# Designing a nanobody against a Dreissena polymorpha immunoglobulin subtype domain-containing protein

Target, possibly one domain of the protein: MPSELNFTTTLHSIVILNFTVIAYPEPQPSDYVWKKCDVEESNGHLQCFPLVDEGHFNVSIVDLTSYLTISDFIQHDIGRYVLTVQNGVGNAWNQTFLVVIKGTHYVSSIFS

Starting nanobody: QVQLQESGGGLVQPGGSLRLSCAASGFTVSKYVMYWVRQAPGEGREWVSVISRRRGTTYYADSVKGRFTIARDNVKNTLYLLMDSLKSDDTAVYYCAAFRYDRRIGEVFQHWGQGTQVTVSS

Backbone model:
């Protein structure tokens, strides 16, 4: 399983990220947490903020797969998205996705 | 013009409580996703709590769950952070921030306060 999955998209497109966890016991829907992250310039650490469902971002869970839909991809959406999953018995999974617009460099976080 | 002004910070002993306020002018807090974010010396910014638009669904970082409460007063147009059982690790500058996607024009609006210092020391 790769440590970071890369996606290239275009402005105003729909982007769908997904990740499946096979675990026992099965994680509950509330155990799946999507965050948008940026690298903090002062210390190089990944600084993450939870994605709040407000229509632009939509989170759904079907079986063991969580989907993050970005409805109208804009410049500010470029960056890293992290899914964290826990099953309540000490197991945890993290999957990072890097999403960029074709022909651009990674430039900014949601808060810049 | 848009402004966020935090207040209520100060020096408190471990186990103490504080209430932070964030008064907003120039926009309606219930139309924005509102965050509390903190930054300790030498650290990056760390989200603490967030409240969604309209429905007001609240979320908390694991480090503060059960101790902190985010609240929104739409009449006073003010965001609050109620902090209980404070620990030395909670020492930081606390900022409120407002965030909204405007899909009509494809823009993101964000506004930050100046911050208020919270110091937890024995």
């Amino acid at each position: 399983m790769p440590s970071e999955l890369n996606f290239t998209t275009t402005l105003h497109s729909i982007v769908i990220l997904n990740f499946t966890v096979i675990a026992y016991p099965e994680p509950q829907p509330s155990d799946y947490v999507w965050k948008k992250c940026d690298v903090e310039e002062s210390n190089g650490h990944l600084q993450c903020f939870p994605l709040v469902d407000e229509g632009h971002f939509n989170v759904s869970i079907v079986d063991l797969t969580s989907y993050l839909t970005i409805s109208d991809f804009i410049q500010h959406d470029i960056g890293r998205y992290v899914l964290t999953v826990q099953n309540g018995v000490g197991n945890a999974w993290n999957q990072t996705f890097l999403v960029v617009i074709k022909g651009t460099h990674y430039v900014s976080s949601i808060f810049s | 013009q848009v402004q966020l002004q935090e207040s209520g910070g100060g020096l408190v002993q471990p186990g103490g409580s504080l209430r932070l306020s964030c008064a907003a002018s120039g926009f309606t807090v219930s139309k924005y996703v509102m965050y509390w974010v903190r930054q300790a010396p030498g650290e990056g910014r760390e989200w603490v709590s967030v409240i969604s638009r309209r429905r007001g669904t609240t979320y908390y970082a694991d480090s503060v769950k059960g101790r902190f409460t985010i609240a929104r007063d739409n009449v006073k147009n003010t965001l609050y952070l109620l902090m209980d059982s404070l620990k030395s690790d909670d020492t930081a500058v606390y900022y409120c921030a407002a965030f909204r996607y405007d899909r009509r024009i494809g823009e993101v609006f964000q506004h930050w306060g100046q911050g208020t210092q919270v110091t937890v020391s024995s």

The site offers hydrophobic side chains, including target Phe49, Pro50 and Phe57 in strands and Val52, Ile74 and Phe111 in loops, alongside acidic residues such as Glu54. Binder Tyr35, Val37 and Trp47 gather around target Phe49, while binder Val33, Val50 and Tyr59 meet target Val52. CDR3 reaches target Phe57, Ile74 and Phe111.

Numbering is sequential along each chain. All structures and outcomes here are computed, and none has been measured in a laboratory.

## 1. R103P

R103P scores level with the starting design and is dropped. In CDR3, Arg103 only grazes target Gly55, His56, Ser71 and Asp72, and proline makes no lasting contact, so there appears to be little to lose.

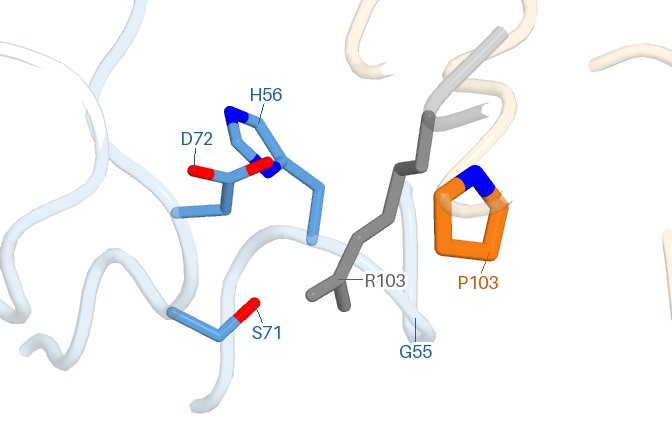
R103P near target Gly55, His56, Ser71 and Asp72, with the old side chain gray, the new one orange and the target blue. Each close-up shows one of several predicted models, with close polar atoms joined by dashes; only those that persist from model to model count as bonds in the text.

## 2. V50N and Y101F

Together, V50N and Y101F rank far worse than the starting design. Val50 in CDR2 originally rests against target Val52, while Tyr101 in CDR3 contacts target His56, Phe57 and Ile74 and hydrogen-bonds to Asp77. The variant cannot be placed reliably, and either change could be responsible.

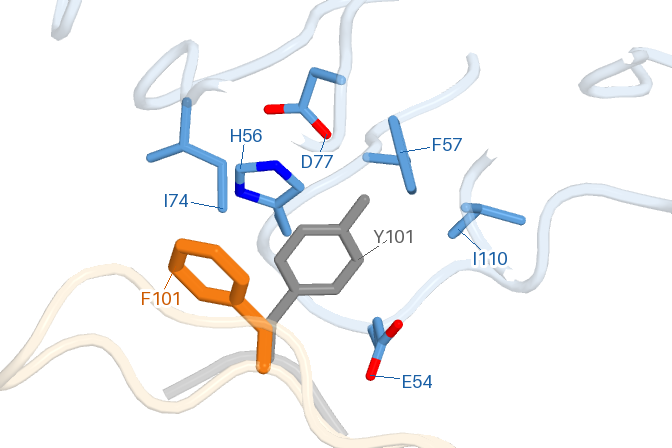
Y101F overlaid on the earlier pose, near target His56, Phe57, Ile74 and Asp77.

## 3. Y101F

Y101F alone also scores far below the starting design. Phenylalanine keeps the ring but lacks the hydroxyl that bonds to target Asp77. That group seems important, although the variant yields no dependable pose to confirm why.

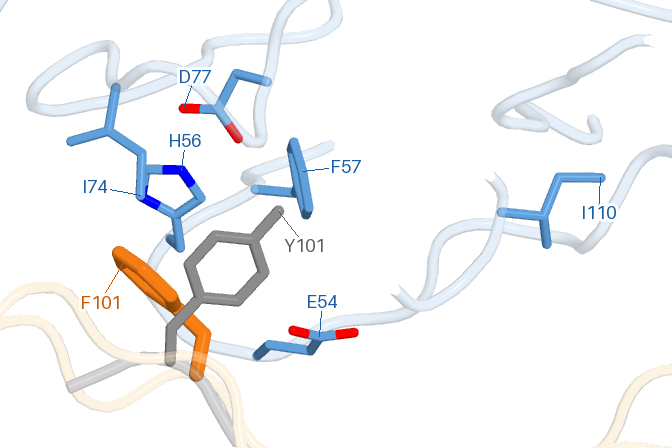
Y101F beside target His56, Phe57, Ile74 and Asp77.

## 4. R53D

With R53D, the modelled interaction gets much weaker. Arg53 in CDR2 forms a salt bridge with target Glu54 and hydrogen-bonds to its backbone. The new pose is uncertain, but aspartate plausibly repels this acidic loop.

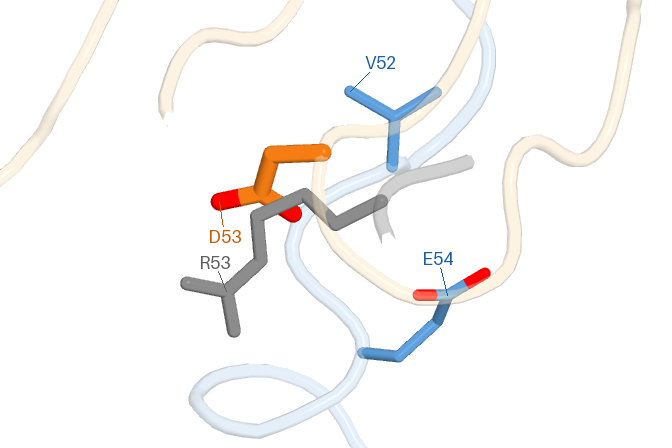
R53D beside target Val52 and Glu54.

## 5. S52T and Y101W

The variant with S52T and Y101W is expected to be a much weaker binder. Ser52 in CDR2 only brushes target Val52, whereas tryptophan replaces the well-connected Tyr101 with a larger ring lacking the hydroxyl. That makes Y101W the likelier cause, though no trustworthy pose separates them.

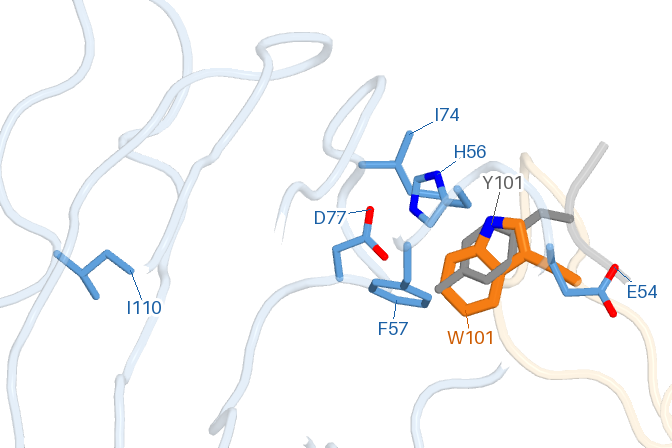
Y101W near target His56, Phe57, Ile74 and Asp77.

## 6. Y35V and Y101Q

Combining Y35V and Y101Q ranks worse. Tyr35 in CDR1 lies against target Phe49 and Phe111 and hydrogen-bonds to the Pro50 backbone. Removing both tyrosines probably costs packing, but the pose is unresolved, leaving it unclear why the penalty is milder than for Y101F.

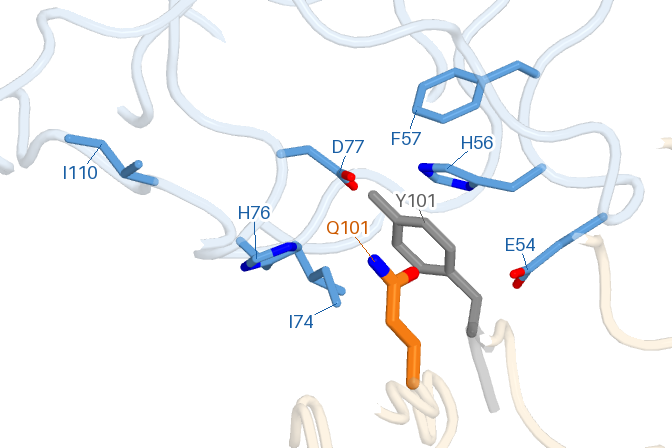
Y101Q near target His56, Phe57, Ile74 and Asp77.

## 7. F99M

F99M scores below the starting design. Phe99 in CDR3 lightly contacts target Ile110 and Phe111. Flexible methionine may fill this space less well than a ring, though its placement is uncertain.

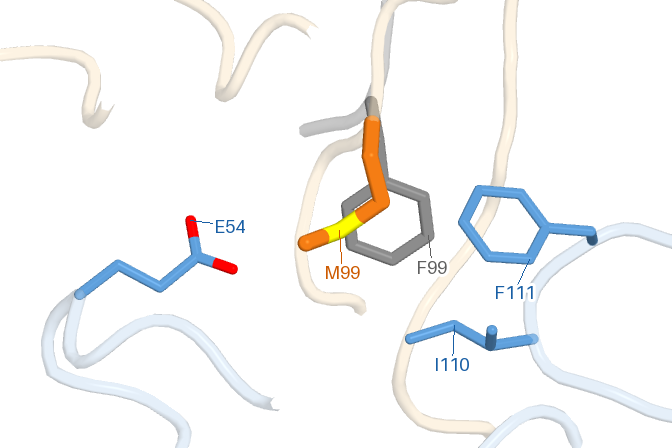
F99M overlaid on the earlier pose, near target Glu54, Ile110 and Phe111.

## 8. F99Y

F99Y ranks better and becomes the current lead. Where phenylalanine only skims the surface, tyrosine packs against target Phe57, Ile110 and Phe111. The gain seems to come from a better-seated ring, since no new hydrogen bond appears.

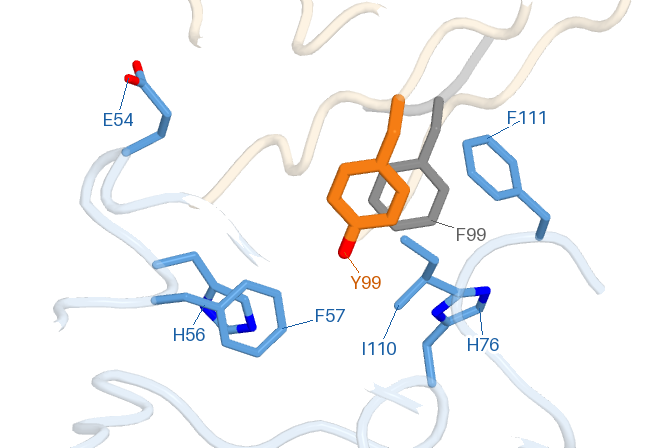
F99Y among target Phe57, Ile110 and Phe111.

## 9. G106R

With G106R, the modelled interaction gets stronger, and the change is kept. Gly106 in CDR3 scarcely reaches target Ile74, but arginine lies against target His12 and Asp72 and forms a salt bridge with the latter. Its reach and complementary charge apparently outweigh the loss of packing between binder Arg53 and target Glu54.

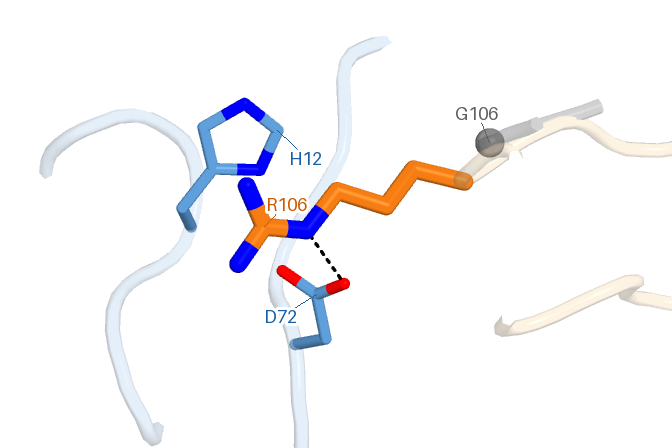
G106R beside target His12 and Asp72.

## 10. Y35L

Y35L scores far below the current lead. Leucine still touches target Phe49 and Phe111 but loses both the packing and the backbone hydrogen bond with Pro50. Binder Val37 also loses target Phe49, and binder Ala97 and Tyr99 lose target Phe111. New contacts from binder Trp47 and Tyr59 do not compensate, suggesting that position 35 needs more than hydrophobicity.

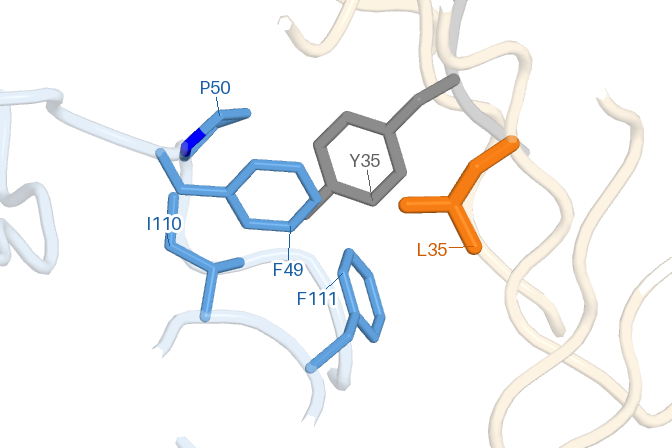
Y35L among target Phe49, Pro50, Ile110 and Phe111.

## 11. R53S

R53S ranks about even with the current lead and is not kept. Arg53, now salt-bridged to target Asp53, gives way to a serine that just grazes target Glu54. Some packing shifts elsewhere, but the salt bridge appears dispensable.

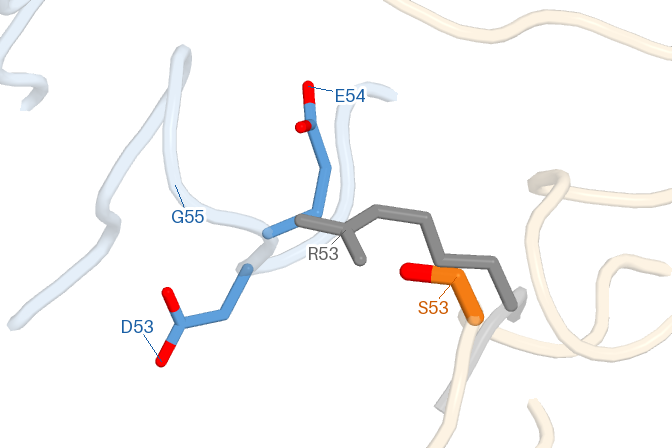
R53S beside target Asp53, Glu54 and Gly55.

## 12. R53L

R53L leaves the modelled interaction essentially unchanged, so arginine stays. Leucine trades the salt bridge with target Asp53 for packing against Glu54. Tolerance of two neutral residues suggests that R53D suffers from its negative charge, although that trial uses an earlier lead.

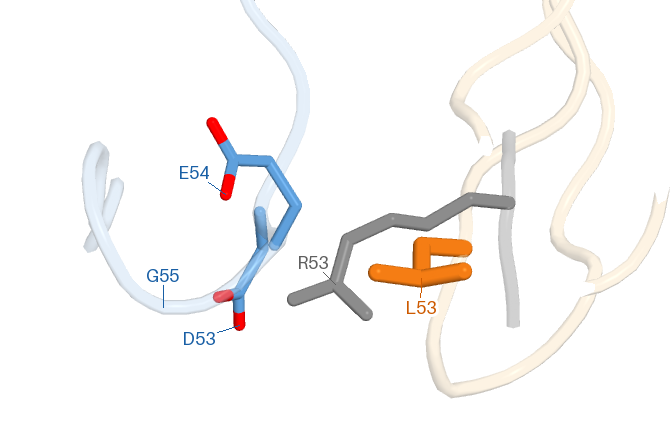
R53L beside target Asp53, Glu54 and Gly55.

## 13. V29F and E107D

V29F with E107D scores above the current lead, and both are carried forward. Position 29 in CDR1 has no stable target contact before or after, while the shorter acid at 107 in CDR3 gains only a glancing one with target Ile74. Elsewhere, binder Arg53 and Tyr59 gain packing on target Glu54 and Val33 respectively, and binder Arg106 loses its packing on target Asp72. The benefit may be indirect and cannot be assigned to either change.

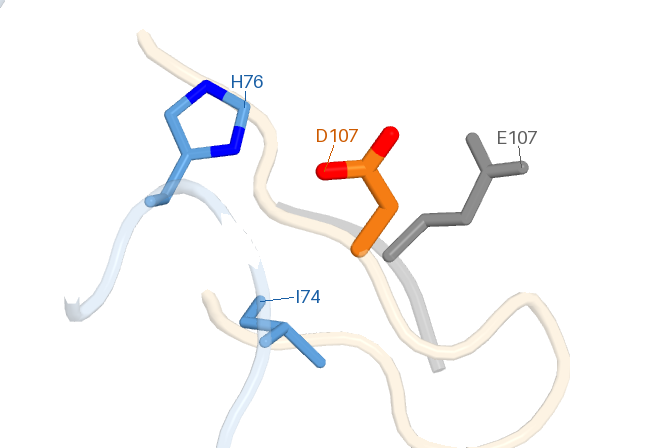
E107D near target Ile74 and His76.

## 14. Y99A and I105T

Y99A plus I105T ranks far worse. Alanine gives up the tyrosine's contacts with target Phe57, Ile110 and Phe111, the pose shifts, and binder Tyr35 loses target Phe49 and Phe111. CDR3 position 105, previously without steady contact, gains a hydrogen bond from its backbone to target His76. The missing ring is the likelier cause, though it is not tested alone.

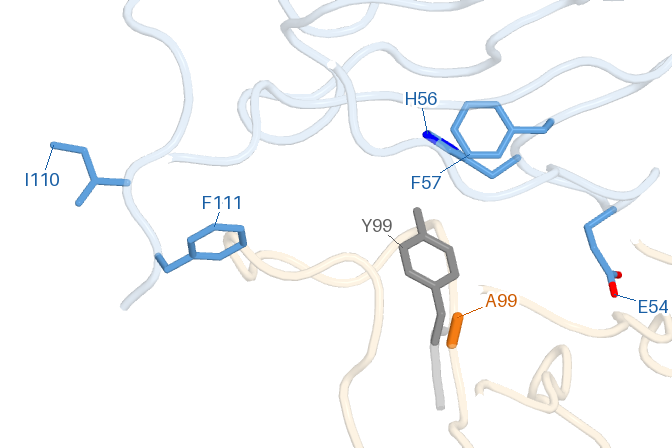
Y99A near target Phe57, Ile110 and Phe111.

## 15. A98T and Y101F

With A98T and Y101F, the design is expected to be a much weaker binder. In CDR3, Thr98 loses alanine's faint contact with target Phe111. Phe101 retains packing on target His56, Asp72 and Ile74 but lacks the hydrogen bond that Tyr101 now makes to Asp72. Contacts with target Phe49 and Pro50 also thin out. The result fits the hydroxyl's importance in trial 3, though A98T may contribute.

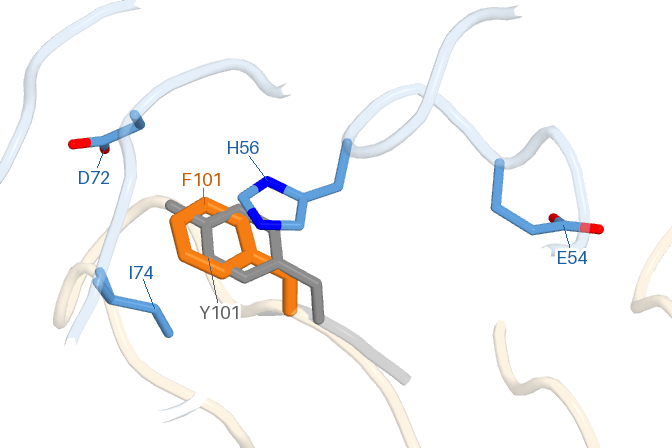
Y101F beside target Glu54, His56, Asp72 and Ile74.

## 16. S52R

S52R scores below the current lead. Serine only brushes target Val52, whereas arginine packs against it and hydrogen-bonds to the target Asp53 backbone. Meanwhile, binder Arg106 loses its hydrogen bond to target His12. The bulkier residue may disturb the wider fit, since the local contacts do not explain the decline.

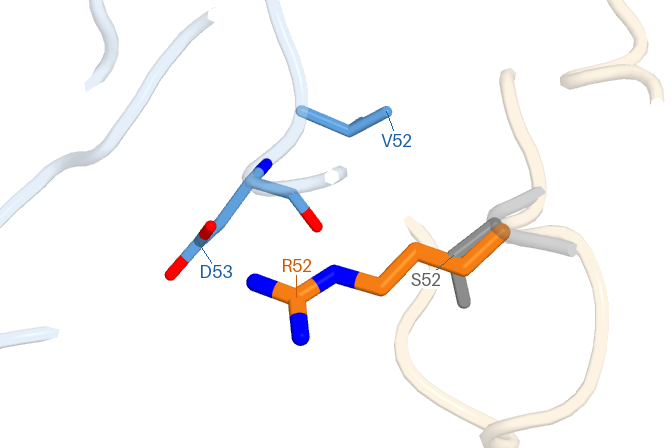
S52R beside target Val52 and Asp53.

## 17. V33A

V33A makes the modelled interaction weaker. Binder Val33 in CDR1 contacts target Val52 and Glu54, but alanine keeps only Glu54, and binder Arg53 loses its hydrogen bond to that residue's backbone. Valine's branches probably help cover the hydrophobic target Val52.

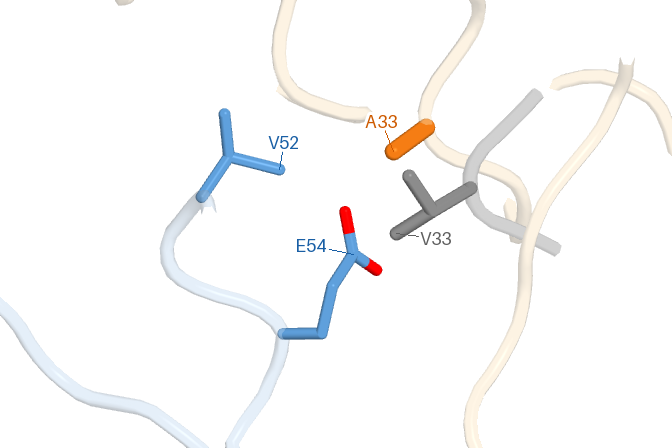
V33A beside target Val52 and Glu54.

## The best design and what the target favors

The best design carries V29F, F99Y, G106R and E107D. It ranks far better than the start, with moderate confidence in its predicted interface.

Final nanobody: QVQLQESGGGLVQPGGSLRLSCAASGFTFSKYVMYWVRQAPGEGREWVSVISRRRGTTYYADSVKGRFTIARDNVKNTLYLLMDSLKSDDTAVYYCAAYRYDRRIRDVFQHWGQGTQVTVSS

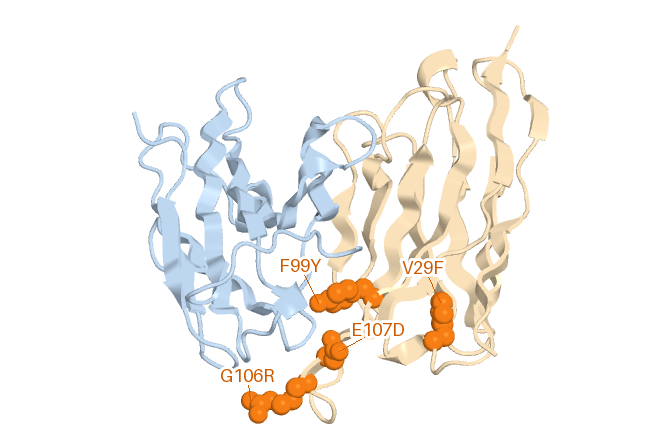
The final complex, with the target pale blue, the binder pale orange and the changed side chains as orange spheres.

The predictions favor an interface carried by binder tyrosines. Tyr35 covers target Phe49 and Phe111 while bonding to the Pro50 backbone, Tyr99 fits against target Phe57, Ile110 and Phe111, and Tyr101 offers its hydroxyl to a target aspartate. Around them, the models prefer valine at 33 against target Val52 and a long, positive side chain at 106 reaching target Asp72. Binder Phe29 and Asp107 are supported only as a pair.

Binder position 53 tolerates serine or leucine, and 103 tolerates proline. The predictions argue against replacing the three tyrosines, shrinking binder Val33, or introducing arginine at 52 or aspartate at 53.